Target, an archease from Cyanophyceae: MQPSDYSESGFEEIDHTADWSYRVWATSLEELFIQAALALFTLAGIQLVREIQVRREIQLHGVDYESLLVAWLNELLYLRESENLGFNRFEILALDAENLKVLMSGAPIHHWTKFIKAVTYHNLSINKTDRGFETTLVLDV

Starting design, a 63-residue minibinder: MSEEEREARREELRKRREFLWDKILNVARQLREAGNASEKNKERLRRVFALYVKLYLEVKALE

Computed backbone of the complex, before any changes:
């Protein structure tokens, strides 16, 4: 794959027969968090109501970037379960190793195809690469 | 602040506490199942557990 053909940031599903997981990569940690969230909704096959827009600001705490990422993604799953909301636009307001603040835009969910119970800590590591950062997230389904 | 606003705030705090409780239980389960995990990941789980317990207690104190 040529660098110009490979998205600077993105995600891809990895084998879901035994462990369902996905790889995320990005040029910055902020974009890595955004791509991880977009991936979660894409893998779940979530479709949102087009005519209603909902905004949320959240603040989360962690012990390192990896724990923040898991907390972030599980918060999105919580909002799916508790409020039937999905999100498709994200603006990172603050991100350091222990704190995340984000504005999120989305809508009620009208359809989904796959249930994701949780995002886990299994083998989690955010790694620096020549072009930024990458990680693999393992899902509990 | 109206009574409706006070009740909504109490409800919000209760939901936040219950959410943190669910996180504590989930992290505890992952710790129990983490026999083959790296020491780094086990320590992360221990630190996350401690953080969520602290946050849970802080929310409970506001109720």

The site combined a helical stretch of the target, from E66 to S82, with two strand-and-loop segments, H61 to D64 and A118 to L124. The binder's first helix reached target E75, Y78, T120, Y121 and D140, while its second lay against H61 to S67, Y121 and L124. All structures and binding effects here were computed, and experiments might show something different.

Each step edited the incumbent, the best design so far. Step 1 made R44Q/L51A in the second helix. R44 had formed salt bridges with target D64 and E66, hydrogen-bonded to the L124 backbone and rested against S67 and Y121, while L51 had covered target H61 to V63. The pair was predicted to be severely damaging. The variant had no reliable placement, probably because glutamine lacked the charge for the two acids and alanine offered little surface.

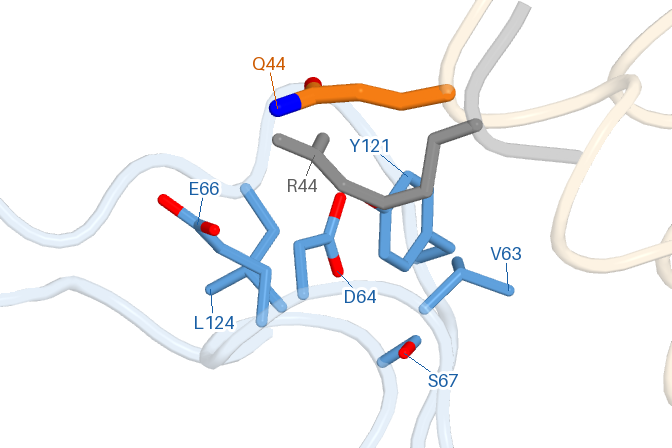
R44Q near target D64, E66 and L124, with the old side chain in gray, the new one in orange and target residues in blue. Throughout, dashed lines are the polar contacts of just the one model drawn; the text follows the consensus of the predictions, so the two can differ.

Step 2 tried N41I/R47W. N41 had only brushed target Y121, N123 and L124, and R47 had lain against target V63, hydrogen-bonding to its backbone. This variant ranked far lower. I41 met target N123 and W47 still touched V63, but the hydrogen bond disappeared, as did a salt bridge from binder R29 to target D140. Extra hydrophobic surface apparently did not repay the lost polar contacts.

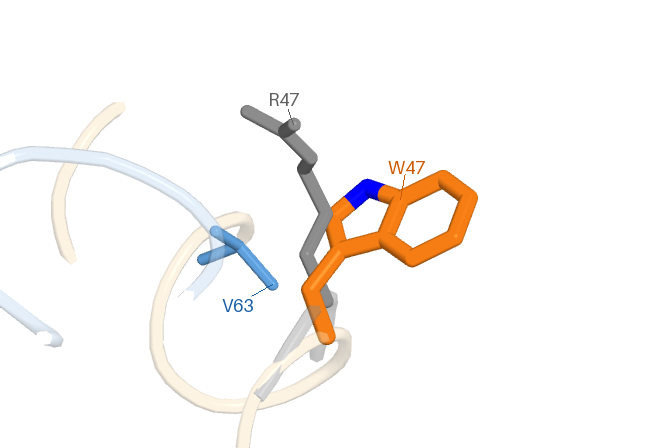
R47W beside target V63.

In step 3, R44N/L55K replaced the arginine bridging target D64 and E66, along with a leucine that had no lasting target contact. The result was far inferior by the score. No dependable complex emerged, and short, neutral asparagine seemed a poor substitute between two acids, though K55 may have contributed.

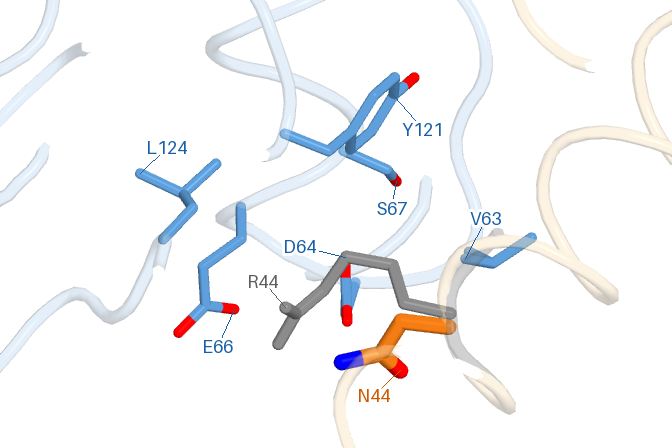
R44N near target D64, E66 and L124, with the variant laid onto the earlier pose.

Step 4 introduced R47K/V48I, two conservative edits to residues touching target V63 and Y121, respectively. Together they were predicted to be highly damaging. I48 kept Y121 and added target S67, while K47 stayed against V63 without the backbone hydrogen bond. Lysine may have lacked arginine's bonding geometry, or the larger isoleucine may have crowded the interface.

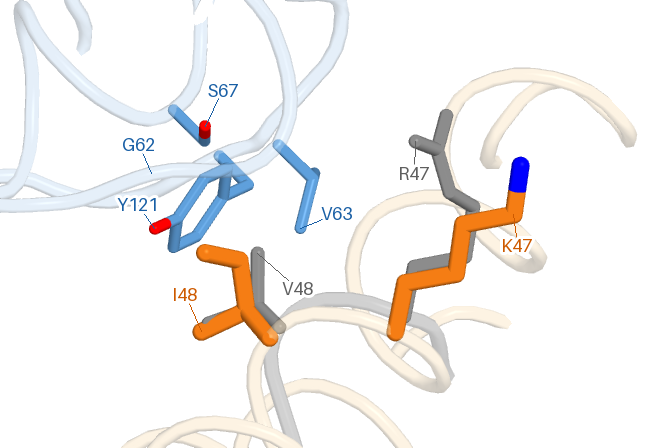
V48I and R47K with target G62, V63, S67 and Y121.

Step 5, R29I/R47I, exchanged the arginines that bonded to target D140 and the V63 backbone. The design ranked far below the incumbent. Its position on the target was uncertain, plausibly because an isoleucine side chain could form neither polar link.

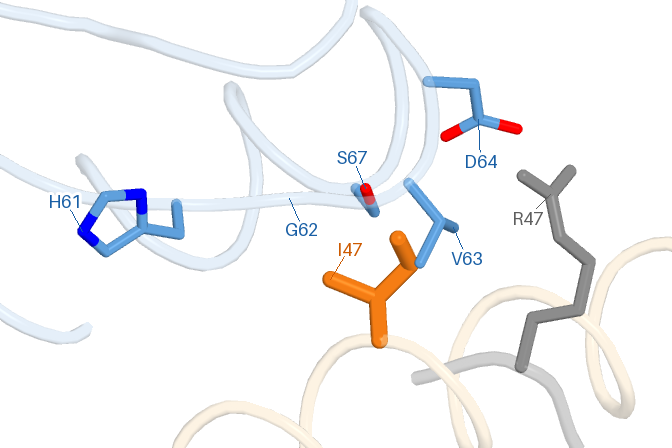
R47I near target V63, with the variant laid onto the earlier pose.

R44P/R47K, in step 6, changed both the partner of target D64 and E66 and the partner of V63. The predicted damage was large. The variant found no convincing pose. Besides removing a charge, proline probably disturbed the second helix, since it cannot donate a backbone hydrogen bond.

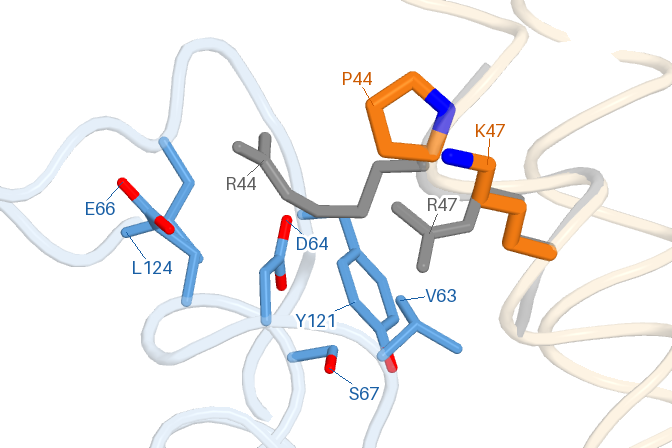
R44P and R47K near target V63, D64 and E66, with the variant laid onto the earlier pose.

Step 7 combined F19L/R44Y. F19 had rested on target E75 and Y78, across the site from R44 and its acidic partners. By the score, this design was greatly inferior. It could not be placed reliably. Tyrosine offered bulk without positive charge, and leucine may have covered Y78 less well than an aromatic ring.

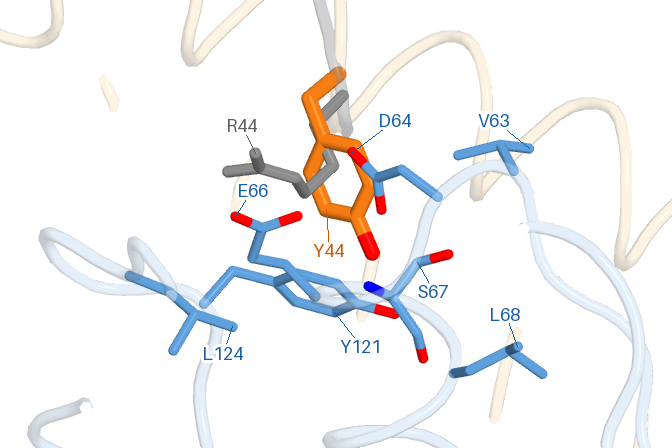
R44Y near target D64, E66 and Y121, with the variant laid onto the earlier pose.

Step 8 applied F19E/Q30H to the first helix. F19 had touched target E75 and Y78, and Q30 had lain along target T120 and Y121, bonding to the latter's backbone. The pair ranked much lower. With no trustworthy structure, the reasons were tentative: E19 put a negative charge near E75, and histidine may have missed the backbone bond.

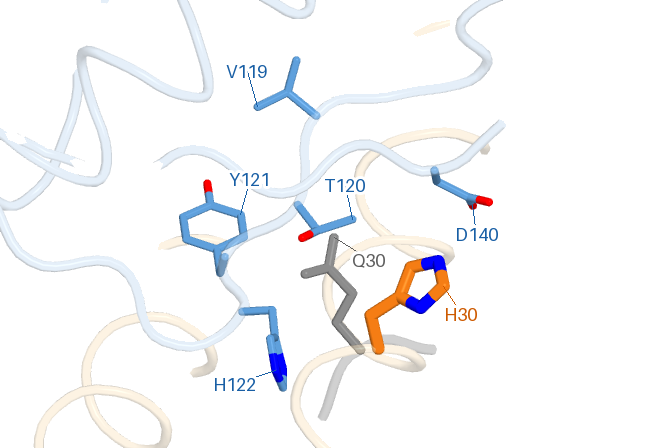
Q30H near target T120, Y121 and H122, with the variant laid onto the earlier pose.

Step 9 made E12A/N41Q. E12 had no persistent target contact, and N41 had skimmed target Y121, N123 and L124. These edits were predicted to be advantageous, and both passed into the new incumbent. A12 made no steady contact, Q41 touched the same residues just as lightly, and binder R44 lost its contact with target Y121. The contacts did not explain the gain, although alanine may have helped by favoring a helix.

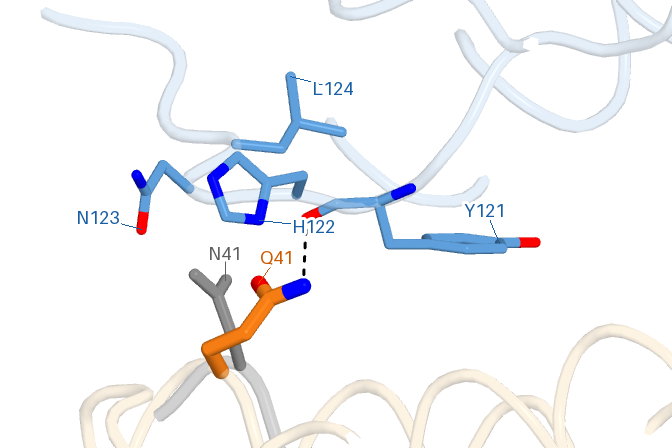
N41Q beside target Y121 to L124.

In step 10, R16I/Q41W replaced an arginine that formed a salt bridge with target E75 and the glutamine grazing the Y121 loop. The variant was far inferior to the incumbent by the score. It had no well-defined pose. Losing the charge pair was a plausible cause, but this step could not separate that from the added tryptophan.

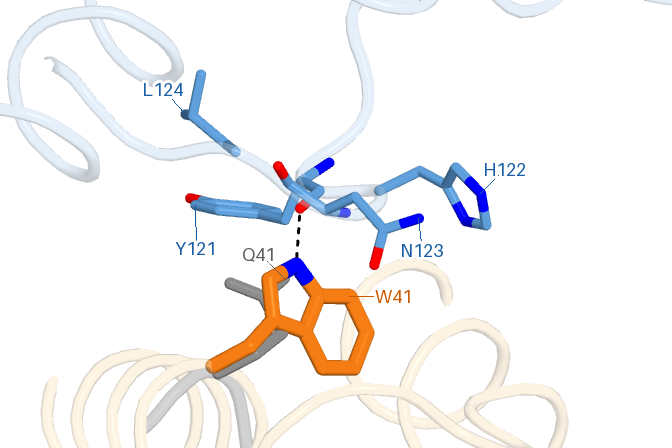
Q41W with target Y121 to L124.

Step 11 tried Q41N/V48A, restoring asparagine at the edge of the target's Y121 loop and shortening the valine against Y121 itself. This was predicted to be very damaging. N41 hydrogen-bonded to the target L124 backbone, A48 still touched Y121, and binder K15, R16 and R44 picked up contacts. However, R44 left target S67, R47 lost its bond to V63, and L51 left H61. The smaller side chains may have let the second helix shift unfavorably.

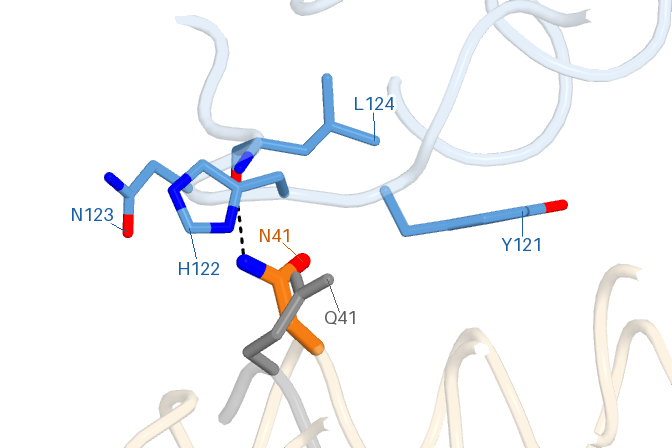
Q41N next to target Y121 to L124.

Step 12 brought in R44E/R47F. R44 had bridged target D64 and E66, while R47 had bonded to target V63 and, in this incumbent, formed a salt bridge with E98. The design ranked far lower. The binder adopted a different pose, with E44 against target Y78 and F47 against Y78 and E81. Charge repulsion and the lost arginine bonds probably disfavored the original arrangement.

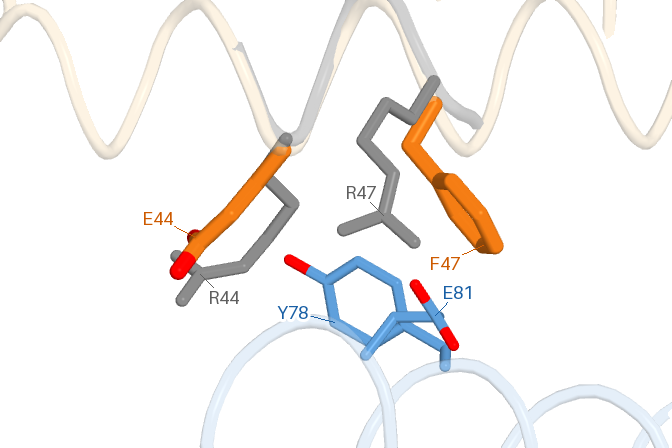
R44E and R47F with target Y78 and E81, with the old binder laid onto the new pose.

Step 13 made E18I/Q30E. E18 had no steady partner on the target, while Q30 had touched target T120 and bonded to the Y121 backbone. The variant was superior by the score and became the incumbent, carrying both edits forward. E30 lay against T120 and Y121 and hydrogen-bonded to the backbones of both Y121 and H122, and binder V27 gained contact with Y121. A carboxylate can accept bonds from neighboring backbone NH groups, which may explain the gain, though I18 could have helped without touching the target.

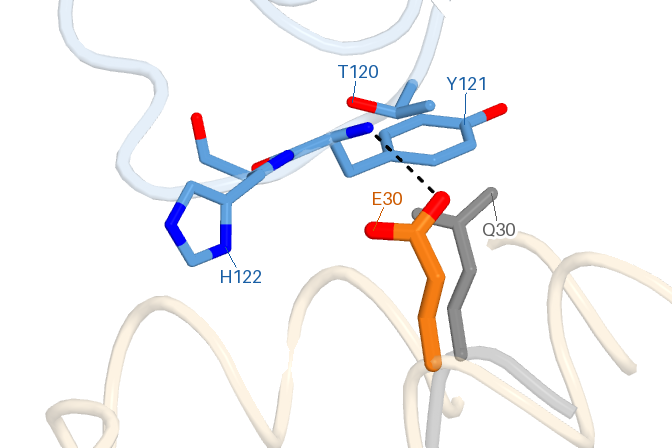
Q30E with target T120, Y121 and H122.

V27W/R44H followed in step 14, changing the valine on target Y121 and the arginine between target D64 and E66. The prediction was for heavy damage. No credible pose was found. Tryptophan may have been too large beside Y121, and histidine, shorter than arginine and mostly neutral, was unlikely to preserve the salt bridges.

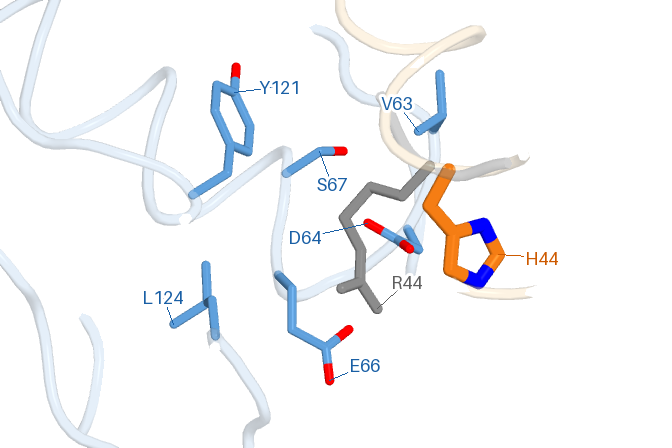
R44H near target D64, E66 and L124, with the variant laid onto the earlier pose.

Step 15 tested A12Y/R16W. A12 had grazed target Y78, while R16 had paired with target E75 and met Y78 through both packing and a backbone hydrogen bond. This design ranked well below the incumbent. Neither new ring held a target contact, and binder V27 lost Y121. The aromatics seemingly supplied nothing to replace the arginine's interactions.

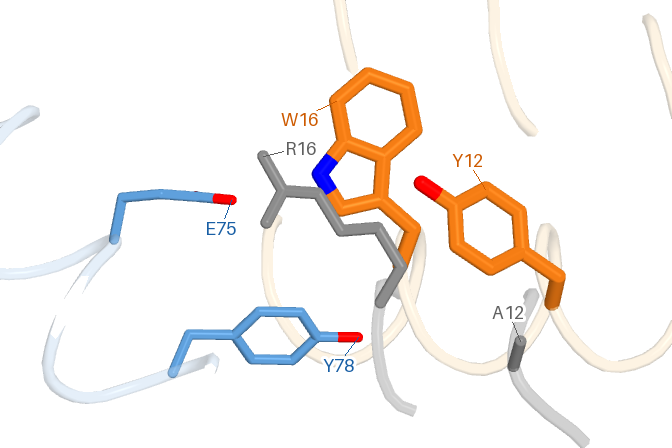
R16W and A12Y with target E75 and Y78.

In step 16, E30Q/R47A replaced the glutamate bonded to the target Y121 and H122 backbones and the arginine linked to target V63 and E98. The result was much inferior by the score. Q30 kept the Y121 bond but not the H122 one, A47 touched V63 without either polar link, and binder V27 lost Y121. Weakened anchoring on both helices was the likely cause.

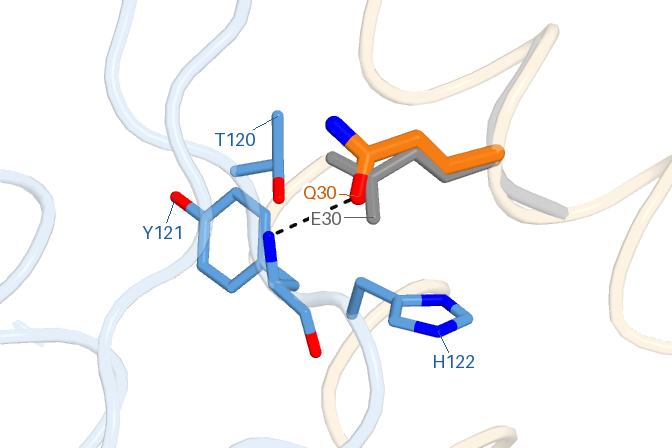
E30Q with target T120, Y121 and H122.

Step 17 made N26L/Q41W, at positions that had only lightly touched target A118 and the Y121 loop, respectively. The pair was predicted to be tolerated, ranking about level, and the incumbent stayed. L26 rested on target T120, and W41 lay against Y121 and bonded to its backbone, so added contacts brought no clear gain. That tryptophan could be accommodated here pointed toward R16I as the problem in step 10, though the surrounding sequence differed.

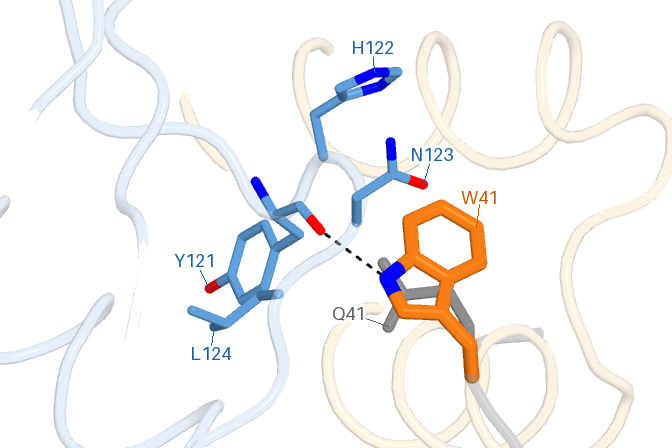
Q41W beside target Y121 to L124.

The best design overall came from step 13 and carried E12A/E18I/Q30E/N41Q. It ranked far higher than the start, with a confidently predicted interface.

Its sequence: MSEEEREARREALRKRRIFLWDKILNVARELREAGNASEKQKERLRRVFALYVKLYLEVKALE

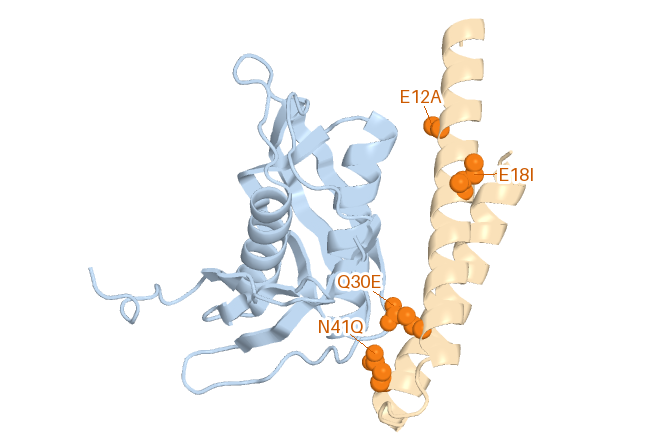
The whole final complex, with the target in pale blue, the binder in pale orange and side chains that differ from the start as orange spheres.

Against this target, the predictions favored arginines facing the acidic residues: binder R44 at target D64 and E66, R47 at E98 and the V63 backbone, and R16 at E75 and Y78. Every variant that replaced one ranked far lower, even with lysine at 47, although each also carried a second edit. At binder position 30, the preferred design had a glutamate reaching the target Y121 and H122 backbones.

Around those polar anchors, the predictions favored modest hydrophobic side chains, with binder V27, L45 and V48 on target Y121 and L51 on G62 and V63, plus aromatic F19 on target N74 and Y78. Binder positions 26 and 41 appeared more permissive, and the edits retained at 12 and 18 made little or no target contact. The changes to avoid, by these predictions, were trading the anchoring arginines for neutral, aromatic or acidic residues, putting proline in the second helix, and resizing the valines against target Y121.